Biochemist: The target is a GNAT-family acetyltransferase from Actinomycetota, possibly just one domain of it: MELNQVDPESPDARRCLAAYVCELNRRAPRRGFDPRQGATAEPHEVRPPHGAFVVAYLDGEAVGCGAVKHHPQHVSDIKRMWVAEAARGQGLGRRLLAHLEDLAREHGSTHVRLETNDVLREAIALYRSAGYLEVDRFNAEPFADRWFAKPLDPPPLAAIVPEP

The starting design is a 78-residue minibinder: MSVQEYARELLDFYRRFARGERADDDDKRELRERKRRFMREIEKLRRKFRHDPEAQEEIDNQRDFFEMVYNALMSQRR

In silico complex, binder last:
Amino acid sequence: MELNQVDPESPDARRCLAAYVCELNRRAPRRGFDPRQGATAEPHEVRPPHGAFVVAYLDGEAVGCGAVKHHPQHVSDIKRMWVAEAARGQGLGRRLLAHLEDLAREHGSTHVRLETNDVLREAIALYRSAGYLEVDRFNAEPFADRWFAKPLDPPPLAAIVPEP
Amino acid sequence: MSVQEYARELLDFYRRFARGERADDDDKRELRERKRRFMREIEKLRRKFRHDPEAQEEIDNQRDFFEMVYNALMSQRR
């Protein structure tokens, strides 16, 4: 598996997002999921330095994606996590999630947050196994049912560390 | 006990809950007391370094980190 950062409006990113929305609507057809209506991650918010969009490839085929959006005060949100059904059960979601967490660490974030929908049971299981705890709602995403958070590394305290 | 040691211990609590343990009333009482002690140490550091803006920012980052982890733990349902 290969992970590449891509532009969120690139052909591969658009194909992954379309597949994600298609799957959501297949699982909950009356909800009418539309990524444009869940407007908490505009393309510019998931481009450097504000964030990143990542696509996962198997044998050159785009089979998953996820994005990270950085906020003030050392918090990053993980968005648009998706893995194609045919590629599930191989640890791809965990590797993608870990990569997005590393991008958050590199940005200086000490926490990551995410939201998801109840119909995405595989994602909920992944987040719990990856050390996320369910938390109270922290945003107004119209298609979210559950909110999660996870601490990363404690911040530095270099300015006040006594000399040896 | 240093603010960093309080944060490390809070993360140890977090790992227990992430592994599936449920916080009982005794756990929550202990977490509240640890937060009180942590905040006293934060206030001591803020006074000691009151004229050092870089130190103040780092102290605030420590407080914010602790509070975010604490709030996640305290919001866990039984």
């Amino acid at each position: 598996m290969e992970l590449n950062q891509v532009d969120p409006e690139s052909p591969d990113a658009r194909r992954c997002l379309a597949a994600y929305v298609c799957e959501l609507n297949r699982r909950a057809p009356r909800r009418g999921f539309d990524p444009r209506q869940g407007a908490t991650a505009e393309p510019h918010e998931v481009r450097p330095p504000h964030g990143a969009f990542v696509v996962a490839y198997l044998d050159g085929e785009a089979v998953g994606c996820g994005a990270v959006k950085h906020h003030p005060q050392h918090v990053s949100d993980i968005k648009r996590m998706w893995v194609a059904e045919a590629a599930r059960g191989q640890g791809l979601g965990r590797r993608l999630l870990a990569h997005l967490e590393d991008l958050a660490r590199e940005h200086g974030s000490t926490h990551v947050r995410l939201e998801t929908n109840d119909v995405l049971r595989e994602a909920i299981a992944l987040y719990r196994s990856a050390g996320y705890l369910e938390v109270d709602r922290f945003n107004a995403e119209p298609f979210a049912d559950r909110w999660f958070a996870k601490p990363l590394d404690p911040p530095p305290l270099a300015a006040i560390v006594p000399e040896p | 006990m240093s603010v960093q040691e309080y944060a490390r211990e809070l993360l140890d609590f977090y790992r227990r809950f992430a592994r599936g343990e449920r916080a009982d009333d005794d756990d929550k009482r202990e977490l509240r007391e640890r937060k009180r002690r942590f905040m006293r140490e934060i206030e001591k550091l803020r006074r000691k370094f009151r004229h050092d803006p870089e130190a103040q920012e780092e102290i605030d980052n420590q407080r914010d980190f602790f509070e975010m982890v604490y709030n996640a733990l305290m919001s866990q349902r039984r």

Where do they meet?

Structural biologist: The binder's first and third helices cover target strand residues His111, Ala149 and Pro151, the loop around Leu133, and the proline-rich stretch from Pro154 to Ala158. These structures and outcomes all come from prediction, with no binding measured. Each trial mutates the baseline, meaning the best binder so far.

Biochemist: In the first trial, do glutamine in place of Asn61 and lysine in place of Gln62 improve or worsen binding?

Structural biologist: They worsen predicted binding greatly. On the third helix, Gln61 loses asparagine's hydrogen bond to target His74 and bonds to the Gly108 backbone instead, while Lys62 keeps the bond to Pro155. Binder Glu58 loses its bond to target Ala158, though new bonds form elsewhere. The longer side chains may unsettle this edge, but neither can be blamed alone.

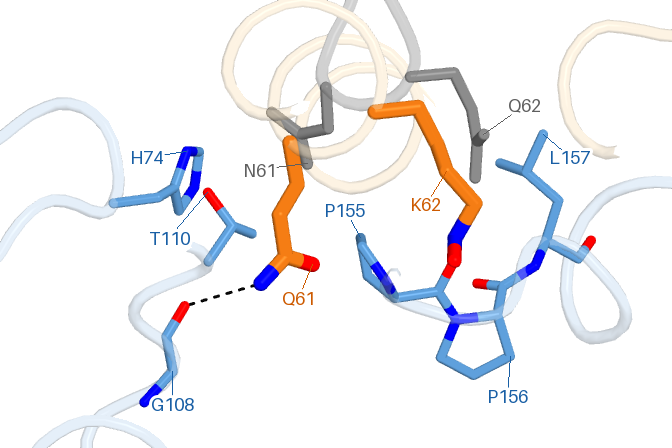
Gln61 and Lys62 near target His74, Gly108 and Pro155, with old side chains gray, new ones orange and target residues blue. These views use one predicted model apiece and draw its polar contacts as dashes; the discussion ignores those that don't recur across predictions.

Biochemist: Assume tyrosine in place of Phe17 and phenylalanine in place of Leu73. Is binding predicted to drop?

Structural biologist: Yes, it's predicted to drop. Position 17, on the first helix, still rests against target Leu133, and position 73 still only grazes it. The contacts don't explain the loss.

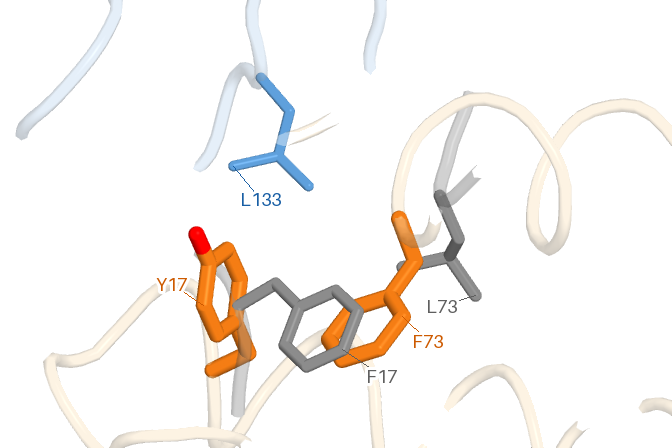
Tyr17 and Phe73 with target Leu133.

Biochemist: What's leucine in place of Phe65 likely to do to binding?

Structural biologist: Likely diminish it sharply. The ring lies mid-interface against target Thr110, His111, Pro151, Asp153, Pro154 and Pro155. Leucine no longer reaches His111, Asp153 or Pro155, and binder Tyr14 loses backbone bonds to target Leu133 and Ala149. Aromatic faces stack well on prolines, which probably explains why being hydrophobic isn't enough.

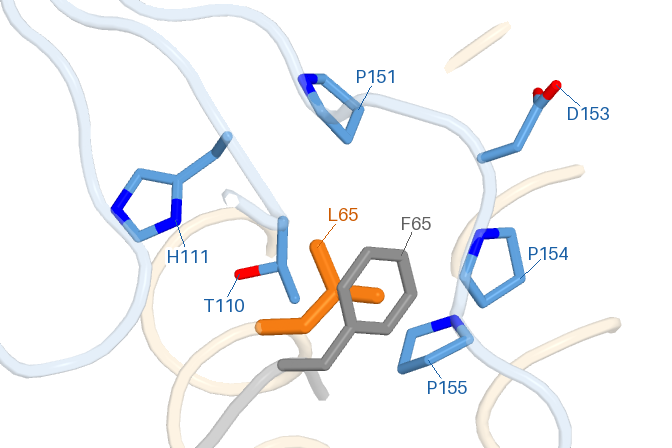
Leucine in place of Phe65, amid target Thr110, His111, Pro151 and Pro154.

Biochemist: How does the variant with glutamine in place of Ser75 compare with the baseline in affinity?

Structural biologist: It's predicted to outperform it. Serine, near the third helix's end, hardly reaches the target. Glutamine lies against target Asp136 and hydrogen-bonds to its backbone, so a longer polar side chain apparently bridges the gap. Gln75 joins the baseline.

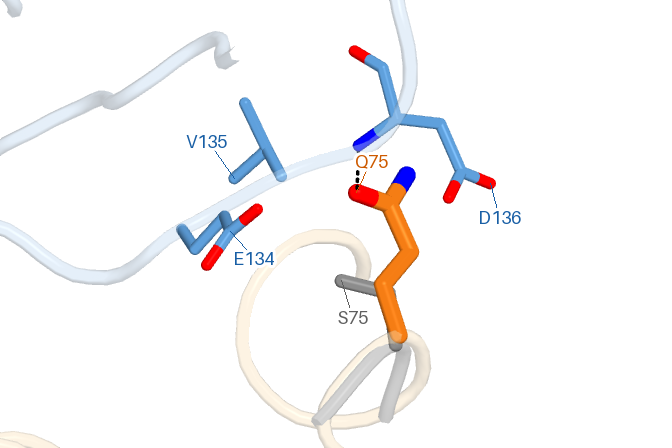
Glutamine in place of Ser75, beside target Glu134, Val135 and Asp136.

Biochemist: Should tyrosine in place of Gln62, with valine in place of Phe65, go into affinity maturation?

Structural biologist: No; they severely undermine predicted binding. The complex can't be placed reliably, so the new contacts are unknown. Gln62 was bonded to the target's Pro155 backbone, and losing the Phe65 ring is a plausible cause given the leucine result, but tyrosine may contribute.

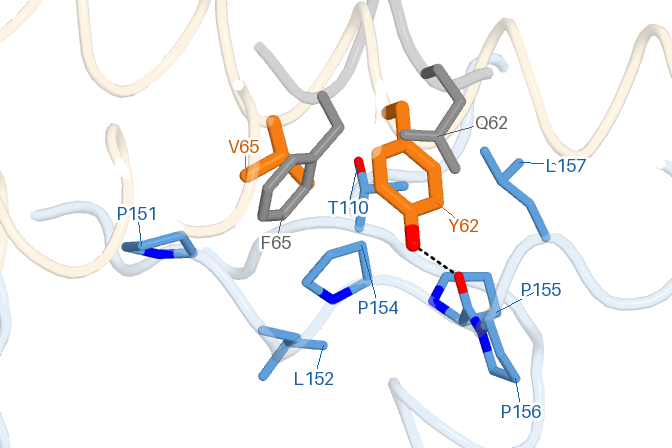
Tyr62 and Val65 with target Thr110, Pro151, Pro155 and Leu157.

Biochemist: With tryptophan in place of Phe49 and glutamate in place of Val69, does the binder retain, exceed or fall short of baseline binding?

Structural biologist: It's predicted to fall far short, again without a trustworthy arrangement. Phe49, on the second helix, touched target Ile160, and Val69 touched Pro151. Burying a charge beside that proline could be costly, though tryptophan's bulk might also matter.

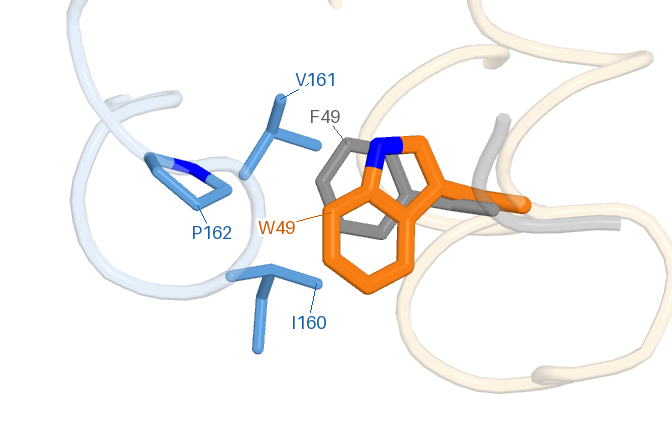
Tryptophan in place of Phe49, with target Ile160, Val161 and Pro162.

Biochemist: Do phenylalanine in place of Tyr14 and leucine in place of Gln62 help or hurt?

Structural biologist: They hurt predicted binding. Phe14 still contacts target Leu133 and Pro151, but without the hydroxyl it loses backbone bonds to Gly131, Leu133 and Ala149. Leu62 likewise touches target Pro155 without bonding to it. The missing hydrogen bonds are a reasonable suspect, though this trial can't say which matter.

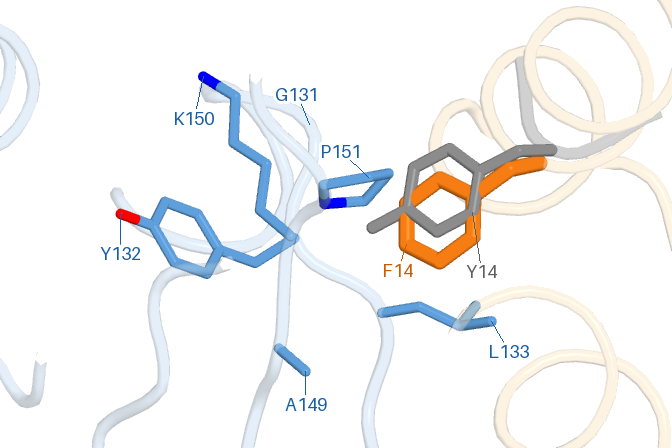
Phenylalanine in place of Tyr14, near target Gly131, Leu133, Ala149 and Pro151.

Biochemist: Suppose we put tyrosine in place of Leu11. Is a drop expected?

Structural biologist: Yes, a steep one is predicted. This first-helix position keeps contact with target Pro151 and adds Pro154. However, binder Tyr14 loses its bonds to target Leu133 and Ala149, and binder Phe17 comes off Leu133. The bulky ring probably displaces its neighbors on the helix.

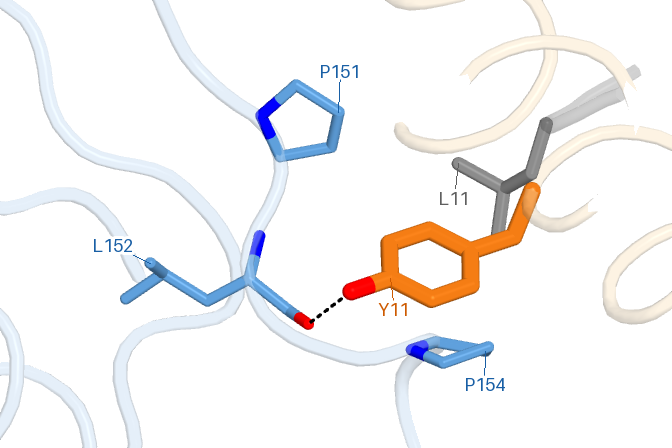
Tyrosine in place of Leu11, beside target Pro151, Leu152 and Pro154.

Biochemist: What are glutamine in place of Phe17 and isoleucine in place of Ala55 likely to do?

Structural biologist: Likely weaken binding considerably. Gln17 still meets target Leu133, but an amide is a poorer partner for leucine. Ile55, early in the third helix, only brushes target Ala159, while binder Glu54 and Glu58 lose contacts along the target's Leu157 to Ala159 stretch. Either mutation could be responsible.

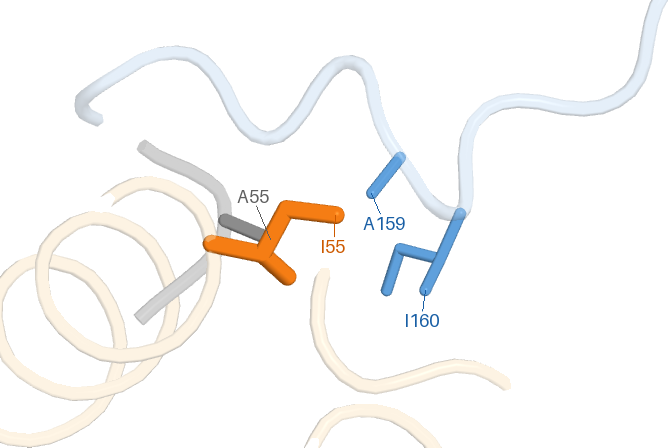
Isoleucine in place of Ala55, near target Ala159 and Ile160.

Biochemist: How does affinity compare with histidine in place of Tyr14 and threonine in place of Val69?

Structural biologist: That pair is predicted to beat the baseline, and both are carried forward. His14 keeps the bond to target Gly131 and the contacts with Leu133 and Pro151, so tyrosine's other bonds appear dispensable here. Thr69, valine-sized but bearing a hydroxyl, trades contact with target Pro151 for a hydrogen bond to His111. Binder Gln62 also gains a bond to target Pro156. The credit can't be divided.

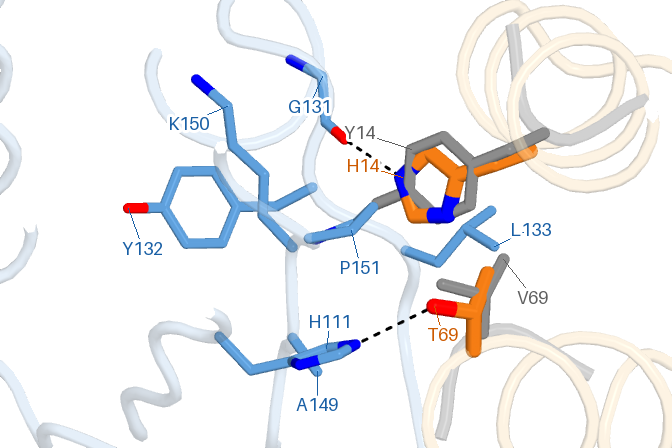
His14 and Thr69 with target His111, Gly131, Leu133 and Pro151.

Biochemist: Does serine in place of Lys48 belong in affinity maturation?

Structural biologist: It's optional; predicted binding is about unchanged. Lysine, on the second helix, touches target Glu163, and serine largely gives that up. This peripheral contact seems to matter little despite the opposite charges. The baseline keeps lysine.

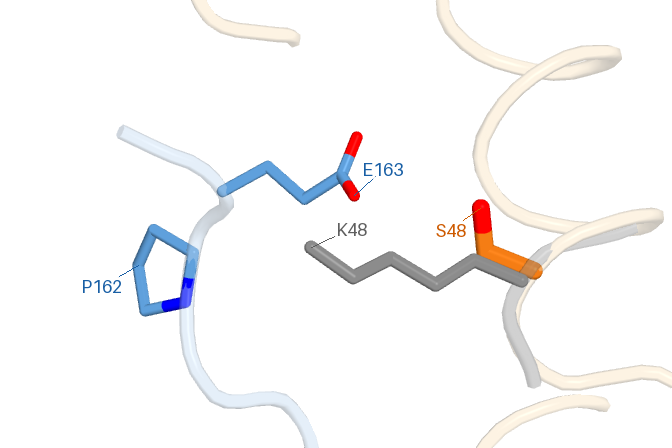
Serine in place of Lys48, near target Pro162 and Glu163.

Biochemist: Is baseline binding retained, exceeded or missed with methionine in place of Phe49 and isoleucine in place of Ala72?

Structural biologist: Exceeded, by prediction, and both enter the baseline. Met49 lets go of target Ile160 and finds no stable partner. On the third helix, alanine scarcely reached target Val135, whereas Ile72 nestles against Leu133, Val135 and Ala149. Filling that hydrophobic patch is the likelier explanation, though it isn't tested alone.

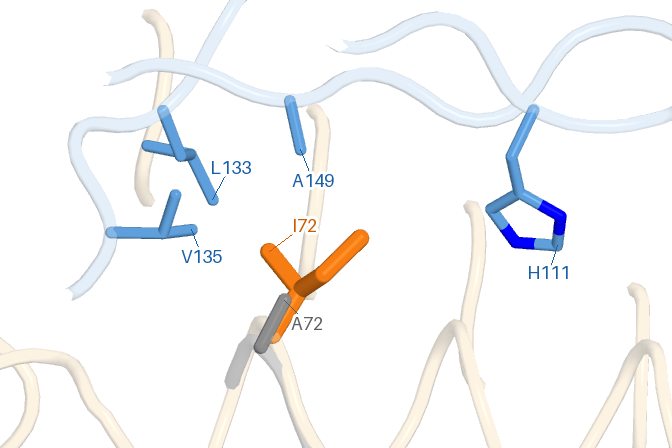
Isoleucine in place of Ala72, among target Leu133, Val135 and Ala149.

Biochemist: Is binding better or worse with isoleucine in place of Leu11 and valine in place of Ile72?

Structural biologist: Worse, as modelled. Ile11 keeps target Pro154 but loses Pro151, and the shorter Val72 keeps Ala149 but loses Leu133 and Val135. Both remain hydrophobic, so shape and reach are probably at issue, at either position or both.

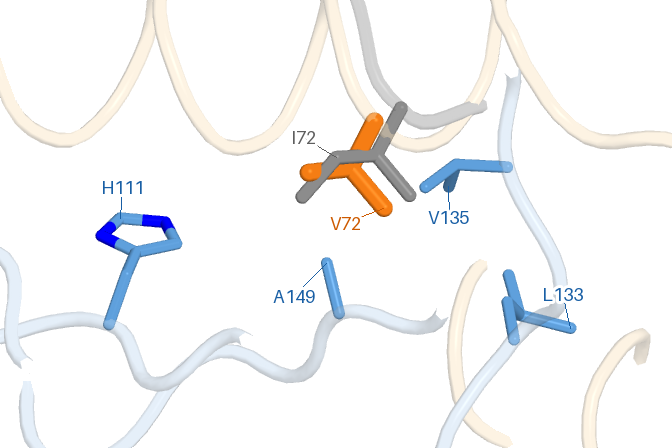
Valine in place of Ile72, near target Leu133, Val135 and Ala149.

Biochemist: Assume alanine in place of Gln4 and lysine in place of Ile72. Does predicted binding fall?

Structural biologist: Yes, it's predicted to fall a long way. Ala4, at the start of the first helix, nearly loses touch with target Leu157. Lys72 reaches target Val135 and Ala149 but not Leu133, and binder Gln75 loses contact with Val135. A charge on that nonpolar patch is probably unfavorable, but the shortening at position 4 may contribute.

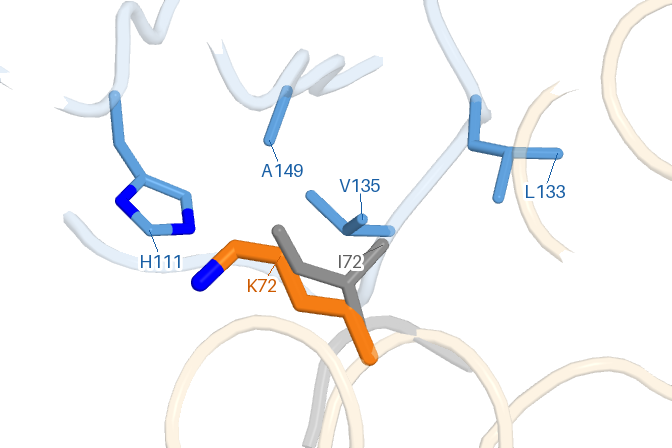
Lysine in place of Ile72, near target Leu133, Val135 and Ala149.

Biochemist: What's the likely effect of methionine in place of Gln4 with leucine in place of Gln62?

Structural biologist: Likely next to none, so the baseline stands. Met4 adds target Pro154 to its Leu157 contact. Leu62 gives up backbone bonds to target Pro155 and Pro156 but lies against Pro155 and Leu157. Nonpolar contact may offset the lost bonds. This also hints that Phe14 drove the earlier loss with Leu62, although the backgrounds differ.

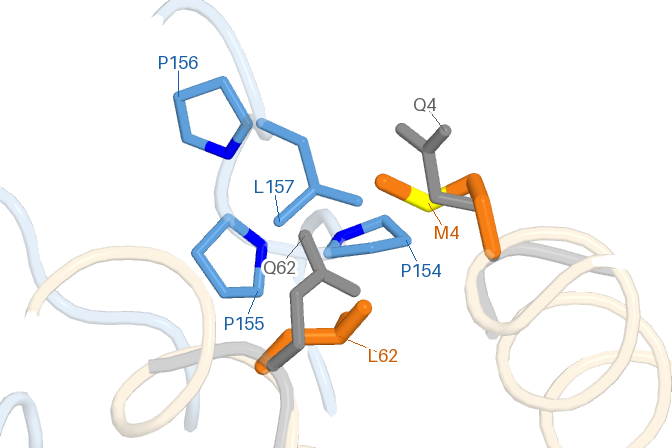
Met4 and Leu62 along target Pro154, Pro155, Pro156 and Leu157.

Biochemist: How do methionine in place of Phe65 and isoleucine in place of Gln76 compare with the baseline?

Structural biologist: Predicted affinity falls well short. Of the ring's target partners, Met65 keeps only Thr110. Ile76, just past the third helix, touches target Leu133 but can't make glutamine's bond to the Glu134 backbone. Binder Glu58 and Asn61 also lose contacts. That fits a need for the ring, without clearing Ile76.

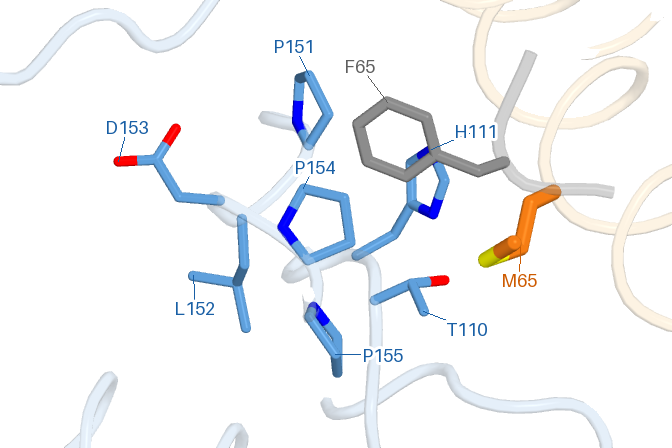
Methionine in place of Phe65, near target Thr110, His111, Pro151 and Pro154.

Biochemist: Should methionine in place of Leu11 go into affinity maturation?

Structural biologist: Optional; binding is predicted to stay about level, and leucine remains. Methionine touches target Pro151 and Pro154 just as leucine does. Its flexible chain presumably fits where tyrosine's rigid ring fits poorly.

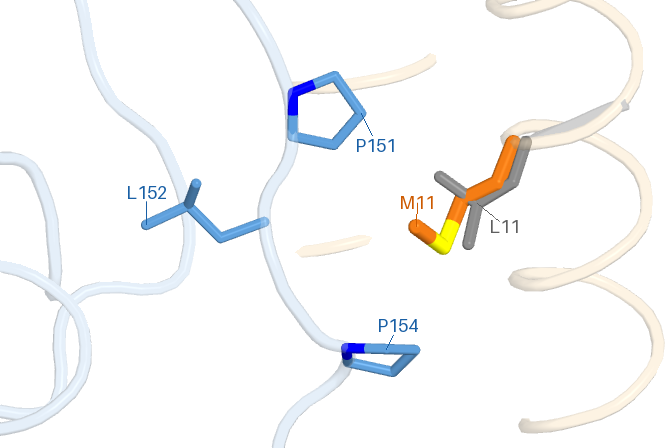
Methionine in place of Leu11, beside target Pro151, Leu152 and Pro154.

Biochemist: Which design comes out best overall?

Structural biologist: The one carrying His14, Met49, Thr69, Ile72 and Gln75. It has a confidently modelled interface and is predicted to bind far better than the start: MSVQEYARELLDFHRRFARGERADDDDKRELRERKRRFMREIEKLRRKMRHDPEAQEEIDNQRDFFEMTYNILMQQRR

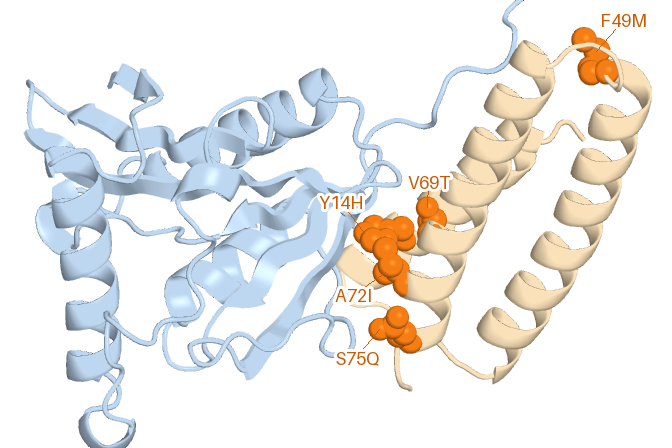
The final complex, with the target pale blue, the binder pale orange and side chains that differ from the start as orange spheres.

Biochemist: So what does this target want from a binder?

Structural biologist: The predictions favor a fitted hydrophobic center: Phe65 against target His111 and the prolines, leucine or methionine at 11, Phe17 on target Leu133, and probably isoleucine at 72 to span Leu133, Val135 and Ala149. Around it they favor hydrogen bonds, from binder His14, Glu58, Gln75 and Gln76 to the target's backbone, and from Asn61 and Thr69 to its histidines. Position 48 looks tolerant, as do 4 and 62 when given methionine and leucine together.

They argue against removing the ring at 65 or putting tyrosine at 11. Less certainly, since these mutations came in pairs, they disfavor charges at 69 or 72, a shorter side chain at 72, and a ring at 14 that cannot hydrogen-bond.